# Nanobody changes against an S1 motif domain

The target is the S1 motif domain of polyribonucleotide nucleotidyltransferase from Anaplasma phagocytophilum.

Target sequence: GKIYSGEVCELAKYGAFVTFLGARKGLVHISEIRNEHINAVADVLAVGDKVKVLVIDMDKDHIQLSMR

Starting nanobody, numbered sequentially: ELQLVESGGGLVQAGGSLTVSCAASGFTSSIQTLGWSRQAPGKERELVAAITRRGFTIYADTVKGRFTISRDNAKNTLYLQMNSLKPEDTAMYYCAADPEIVITMSVDAYEYWGQGTQVTVSG

Computed backbone of the complex, before any changes:
Amino acid sequence: GKIYSGEVCELAKYGAFVTFLGARKGLVHISEIRNEHINAVADVLAVGDKVKVLVIDMDKDHIQLSMR
Amino acid sequence: ELQLVESGGGLVQAGGSLTVSCAASGFTSSIQTLGWSRQAPGKERELVAAITRRGFTIYADTVKGRFTISRDNAKNTLYLQMNSLKPEDTAMYYCAADPEIVITMSVDAYEYWGQGTQVTVSG
């Protein structure tokens, strides 16, 4: 439930990878960028962008993030 | 320090239109996201619309199609054009800013806030 500050480190067709909390890395899936459809991740985000994210799921190897 | 000052509020008849504005001054180069929220009497503050520096926009479902957010980065000014106004749009309208990209509909994501401008829709 908490909002974290992060930085986009990589873009893919399916989402954006974001570093946060120092060394943590998670994925914002394209469906989690906003409530409405977007055509491409790069229309909204770029590498180096500072973003606000929520953690929606976390295990040892996978952190799922949302910007919705 | 970053300062946000809203203006343009007033009394308008139902079905009418109004534009509110927000002038930003101070550390304006750090602003990435600008937004509008509103608080009606007895209600929680809710985000209405937001716009990123690149022009990506989001809207609350309750205003979609009636309200248009825009920004003039050269003037550091944010606008909200409100059309087809309804009595339930009556609220104090607040400007918000954040140095990061915020596209969530949560007011808690914004760091800087203005003092508000009252919009009253009669009829």

All structures and binding outcomes here are computed predictions, not assay measurements.

## Aspartate 98 to glutamate

The binder's Asp98, in CDR3, forms a salt bridge with target Lys52. Does glutamate leave binding intact?

Result: No, it impairs predicted binding, and the starting design remains the incumbent. No reliable pose emerges, but since the charge is conserved, the extra length may be at fault.

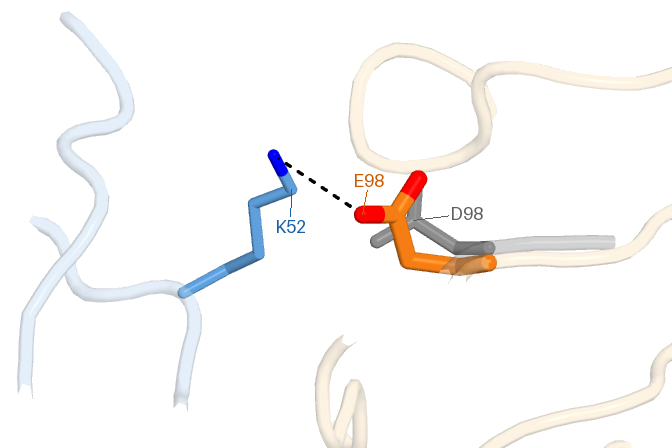
Aspartate 98 to glutamate, with the old side chain gray, the new one orange and target Lys52 blue. Dashes in these pictures mark polar contacts in a single prediction; the text follows the consensus of the predictions, so the two can differ.

## Isoleucine 101 to glutamate

In CDR3, Ile101 rests against target Leu45, Asp49 and Val51 and pairs backbones with Lys50 and Lys52. Verdict on glutamate?

Result: Strongly detrimental, as modelled. The mutant cannot be placed with confidence; a negative charge probably suits neither the hydrophobic patch nor target Asp49.

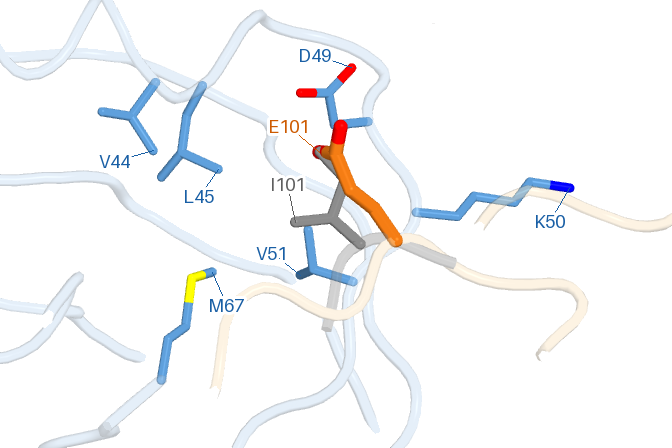
Isoleucine 101 to glutamate, with target Leu45, Asp49 and Val51.

## Proline 99 to serine

Pro99 in CDR3 has no consistent target contact. Does the serine mutant gain or lose affinity?

Result: Neither; predicted affinity is about the same. Ser99 grazes target Lys50. Binder Arg54 and Lys64 lose their salt bridges, perhaps offset by new contacts with target Ala46 and Arg34.

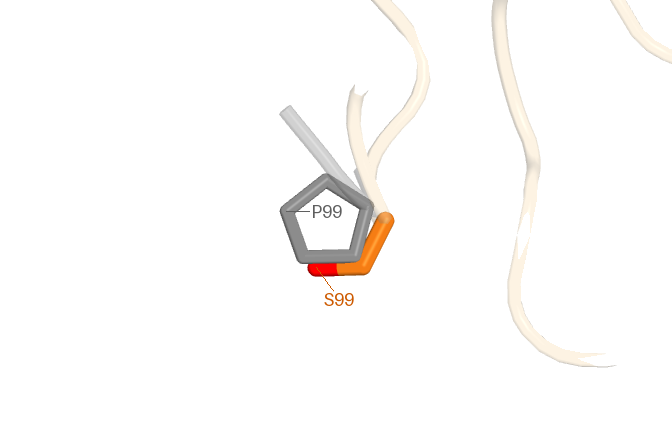
Proline 99 to serine, with no target residue near enough to draw.

## Threonine 57 to tyrosine

Thr57 in CDR2 makes a backbone hydrogen bond to target Arg34. Does tyrosine leave binding intact?

Result: Yes, and it improves predicted binding, making this mutant the incumbent. The hydrogen bond persists and binder Ile101 loses touch with target Leu45, so the contacts do not explain the gain.

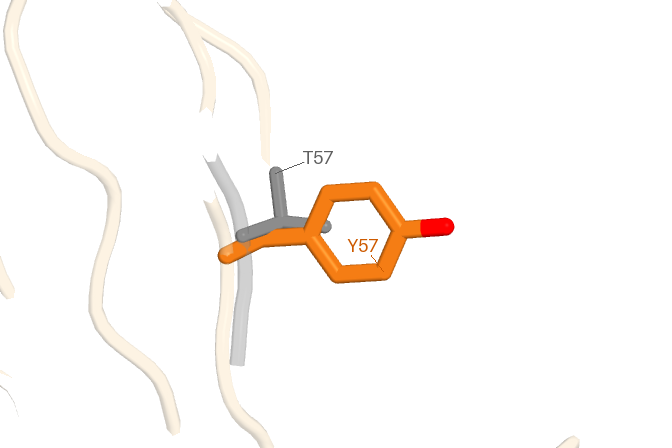
Threonine 57 to tyrosine, with no target residue in drawing range.

## Isoleucine 101 to histidine

Binder Ile101 now lies against target Asp49 and Val51, still pairing backbones with Lys50 and Lys52. Verdict on histidine?

Result: Highly detrimental in the prediction, with no dependable pose. A polar ring may fit poorly where an aliphatic side chain sits.

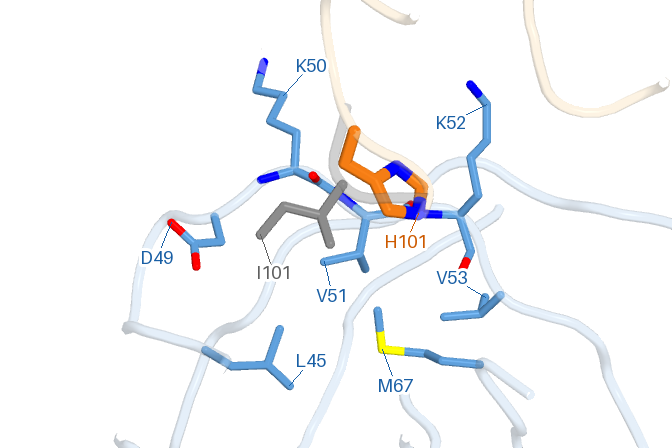
Isoleucine 101 to histidine, overlaid on the incumbent's pose, with target Asp49, Lys50, Val51 and Lys52.

## Threonine 104 to isoleucine

Thr104 in CDR3 hydrogen-bonds to the backbones of target Met67 and Arg68. Does the isoleucine mutant gain or lose affinity?

Result: It gains predicted affinity and becomes the incumbent. Ile104 nestles against target Lys52, Val53, Leu54, Met67 and Arg68, suggesting that this surface rewards hydrophobic coverage more than a hydroxyl.

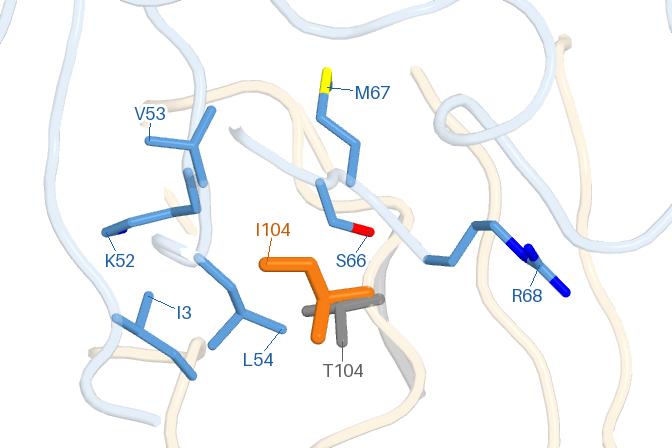
Threonine 104 to isoleucine, with target Lys52, Val53, Leu54, Met67 and Arg68.

## Isoleucine 103 to leucine

Ile103 in CDR3 touches target Ile33 and Met67. Does leucine leave binding intact?

Result: Yes, and computed binding improves, so the change is kept. Leu103 has the same partners, while binder Ile101 loses target Leu45 and binder Ile104 loses target Arg68. Leucine's branching may fit better, though the contacts show no clear cause.

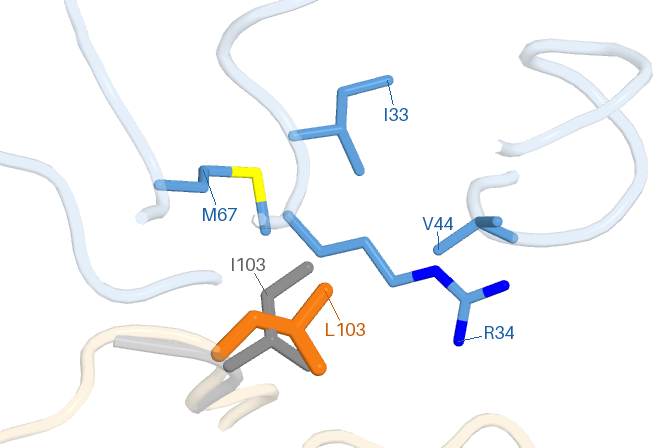
Isoleucine 103 to leucine, with target Ile33 and Met67.

## Alanine 109 to methionine

Ala109 in CDR3 makes a backbone hydrogen bond to target Lys52. Verdict on methionine?

Result: Detrimental to predicted binding. Met109 keeps the bond and leans on target Ile3 and Lys52, but binder Ile104 loses its packing with both and with target Val53. The two side chains probably compete for space.

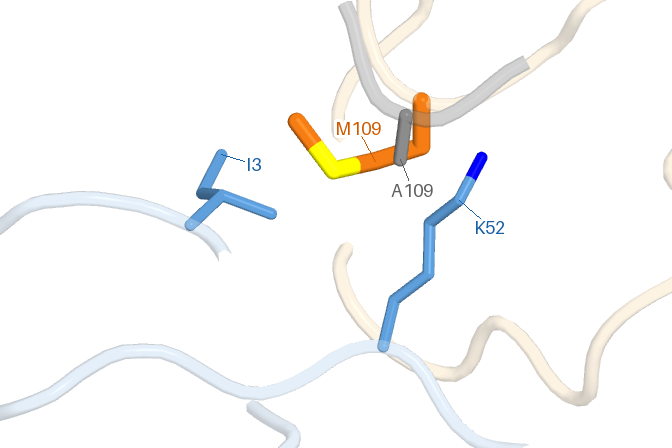
Alanine 109 to methionine, with target Ile3 and Lys52.

## Phenylalanine 56 to valine

Phe56 in CDR2 covers target Arg34, Ile38 and Val44. Does the valine mutant gain or lose affinity?

Result: It gains modelled affinity and takes over as incumbent. Val56 retains target Arg34 and Val44, and binder Leu103 now reaches that arginine too. The smaller side chain may let the loops settle closer.

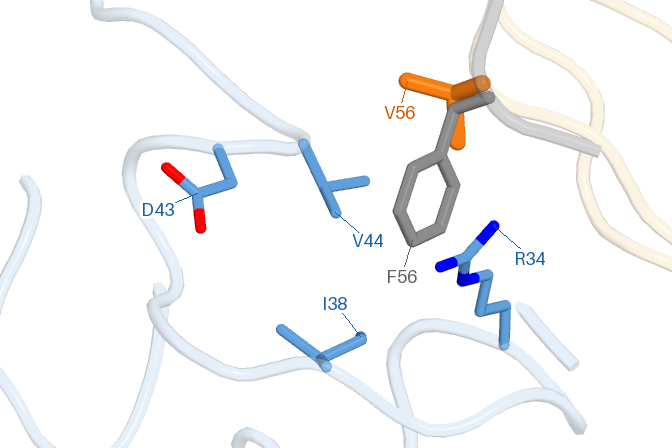
Phenylalanine 56 to valine, with target Arg34, Ile38 and Val44.

## Arginine 54 to phenylalanine

Arg54 in CDR2 forms a salt bridge with target Asp49 and hydrogen-bonds to the backbone of target Val44. Does phenylalanine leave binding intact?

Result: Yes, predicted binding is essentially untouched, and the incumbent stays. Phe54 makes no lasting contact, so the arginine's bonds apparently add little net benefit.

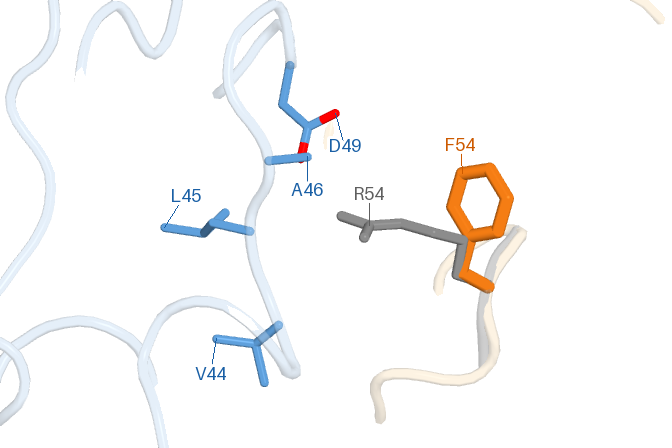
Arginine 54 to phenylalanine, with target Val44 and Asp49.

## Isoleucine 101 to aspartate

Binder Ile101 sits against target Asp49 and Val51, its backbone bonded to Lys50 and Lys52. Verdict on aspartate?

Result: Severely detrimental, as computed. Asp101 keeps the backbone bonds and the Val51 contact but brings a like charge near target Asp49. Repulsion is the likely cause, and packing against target Ile33 and Arg34 also thins.

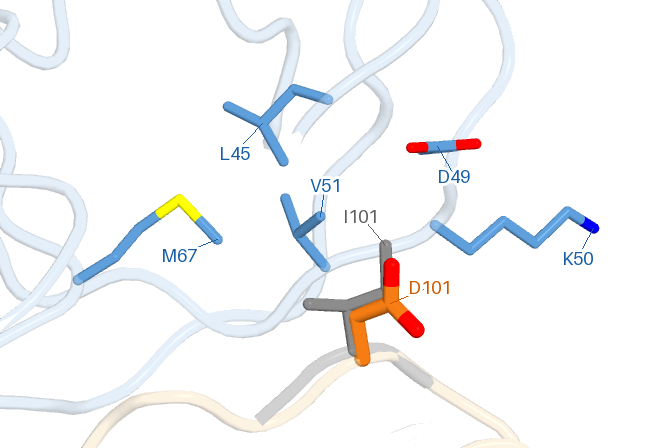
Isoleucine 101 to aspartate, with target Asp49, Lys50 and Val51.

## Glutamate 100 to serine

Glu100 in CDR3 lies along target Lys50, Val51 and Lys52, with a salt bridge to Lys52 and a hydrogen bond to target Ser5. Does the serine mutant gain or lose affinity?

Result: Neither; expected affinity hardly moves, and glutamate stays. Ser100 keeps the packing without either polar bond, suggesting that both are dispensable.

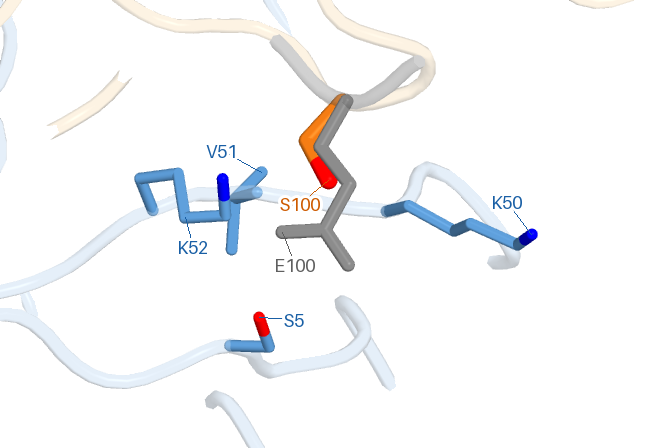
Glutamate 100 to serine, with target Ser5, Lys50, Val51 and Lys52.

## Leucine 103 to phenylalanine

Binder Leu103 contacts target Ile33, Arg34 and Met67. Does phenylalanine leave binding intact?

Result: No, it impairs modelled binding. Phe103 adds target Val44 and Leu45 to those contacts, but binder Ile58 parts from target Arg34. The ring may be too bulky.

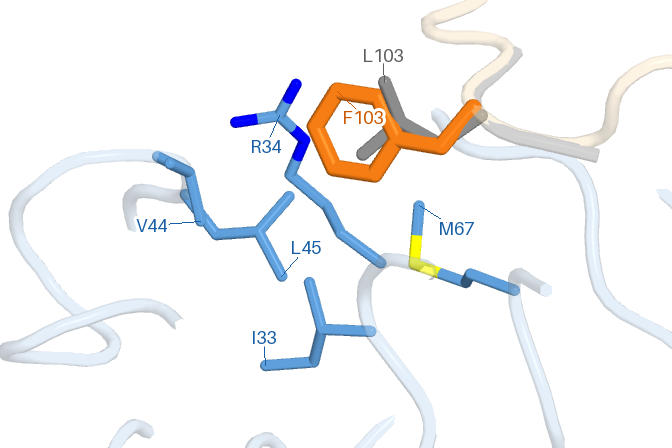
Leucine 103 to phenylalanine, with target Ile33, Arg34, Val44, Leu45 and Met67.

## Threonine 28 to isoleucine

Thr28 in CDR1 makes no sustained contact with the target. Verdict on isoleucine?

Result: Strongly detrimental to predicted binding. Ile28 makes none either, yet binder Ile58 and Leu103 both lose target Arg34. The effect may be indirect; the contacts leave its size unexplained.

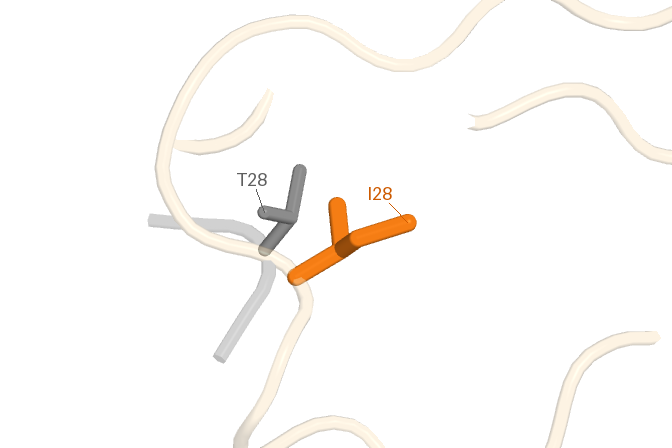
Threonine 28 to isoleucine, with no target residue close enough to show.

## Leucine 103 to tryptophan

The incumbent's Leu103 fits against target Ile33, Arg34 and Met67. Does the tryptophan mutant gain or lose affinity?

Result: It loses a great deal of predicted affinity. Trp103 touches the same residues as phenylalanine does, and the heavier penalty for the larger ring points to crowding.

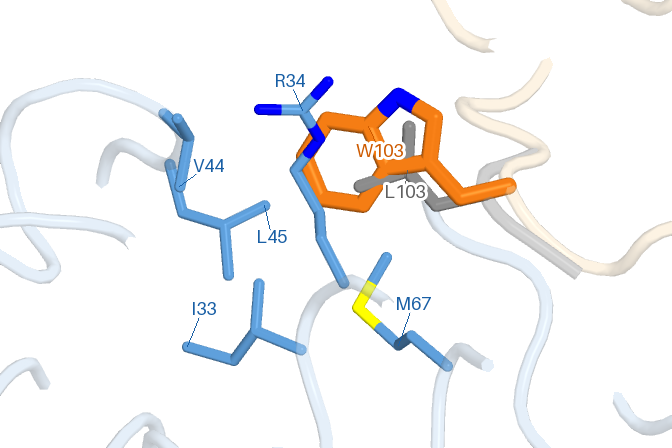
Leucine 103 to tryptophan, with target Ile33, Arg34, Val44, Leu45 and Met67.

## Tyrosine 59 to arginine

Tyr59 in CDR2 only brushes target Glu36. Does arginine leave binding intact?

Result: Yes, computed binding is much the same, and tyrosine stays. Arg59 gains a backbone hydrogen bond to target Asn35 and a salt bridge to Glu36. The binder's framework Lys64 loses its own bridge to Glu36, so the exchange probably cancels out.

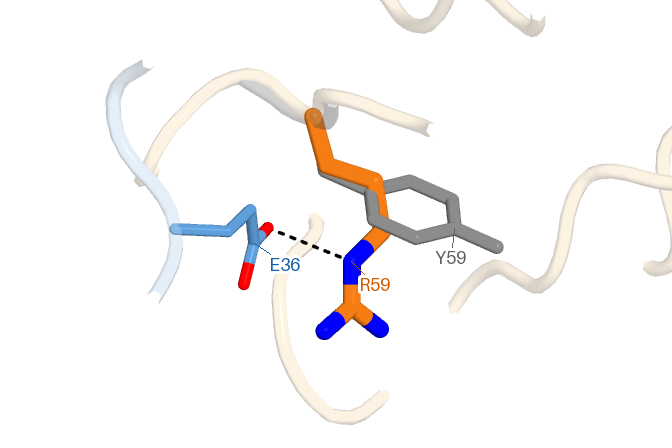
Tyrosine 59 to arginine, with target Glu36.

## Isoleucine 31 to methionine

Ile31 in CDR1 has no regular partner on the target. Verdict on methionine?

Result: Neutral in the prediction, and the change is not kept. Met31 also finds no partner, which may be why little shifts.

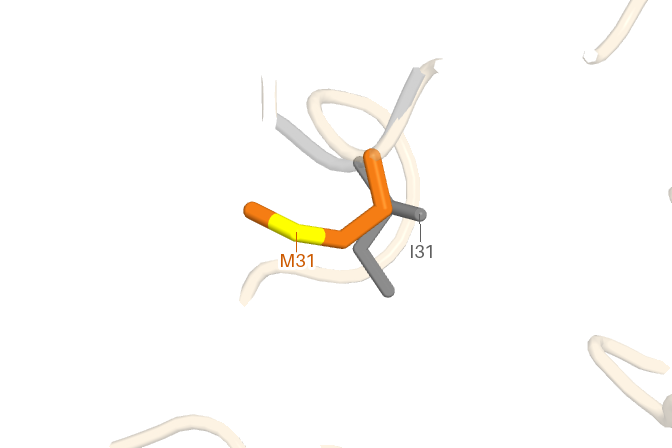
Isoleucine 31 to methionine, with no target residue near enough to appear.

## Glutamate 100 to tyrosine

Binder Glu100 bonds to target Ser5 and Lys52 while resting along Lys50 through Lys52. Does the tyrosine mutant gain or lose affinity?

Result: Neither; modelled affinity is about level, and the incumbent stands. Tyr100 lies against all of these residues without the polar bonds. As with serine, packing seems sufficient.

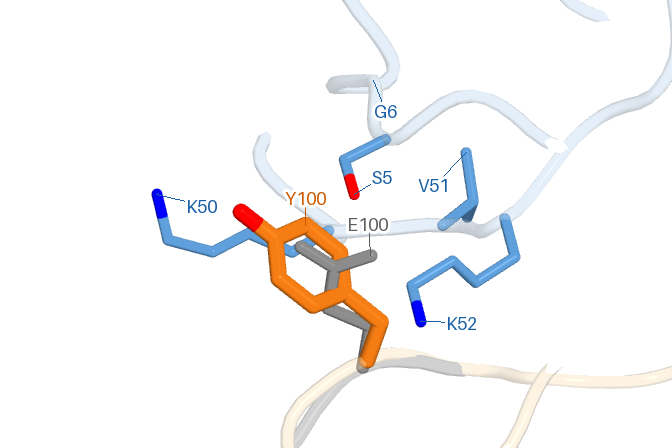
Glutamate 100 to tyrosine, with target Ser5, Lys50, Val51 and Lys52.

## Valine 56 to isoleucine

Binder Val56 touches target Arg34 and Val44. Does isoleucine leave binding intact?

Result: Yes, predicted binding is essentially untouched, and valine stays. Ile56 meets the same residues, so either branched side chain appears to fit.

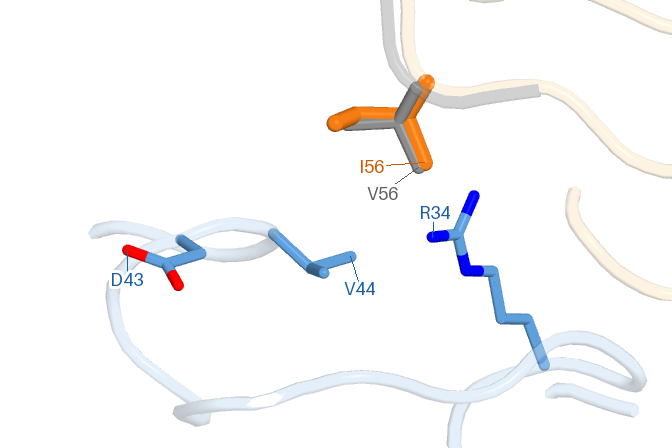
Valine 56 to isoleucine, with target Arg34, Asp43 and Val44.

## What this target wants from a binder

The best design carries phenylalanine 56 to valine, threonine 57 to tyrosine, isoleucine 103 to leucine and threonine 104 to isoleucine. It is predicted to bind far better than the start, with a confidently modelled interface.

Final sequence: ELQLVESGGGLVQAGGSLTVSCAASGFTSSIQTLGWSRQAPGKERELVAAITRRGVYIYADTVKGRFTISRDNAKNTLYLQMNSLKPEDTAMYYCAADPEIVLIMSVDAYEYWGQGTQVTVSG

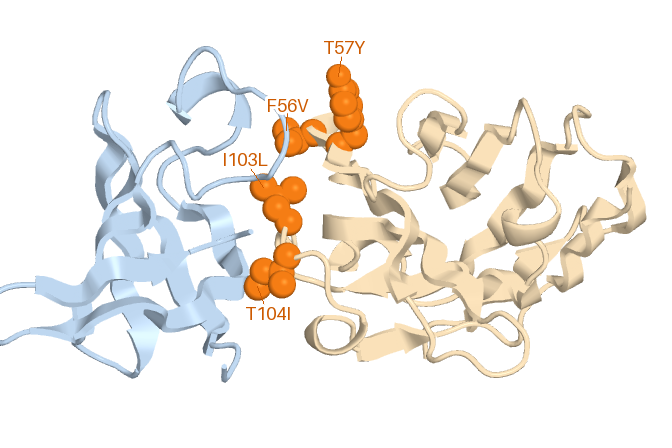
The final complex, with the target pale blue, the binder pale orange and the changed side chains as orange spheres.

The predictions favor a CDR3 that pairs backbones with target Lys50, Lys52 and Met67 and presents aliphatic side chains: isoleucine at 101 against target Val51, leucine at 103 against target Ile33 and Met67, and isoleucine at 104 against target Val53 and Leu54. Beside target Lys52, they prefer the binder's short Asp98 and small Ala109. In CDR2, they favor valine or isoleucine at 56, against target Arg34 and Val44, and tyrosine at 57, which rests on target Glu36 in the final complex. Binder positions 31, 54, 59, 99 and 100 tolerate the changes tried.

The predictions disfavor acidic residues or histidine at 101, aromatic rings at 103, glutamate at 98, methionine at 109 and, despite its lack of target contact, isoleucine at 28.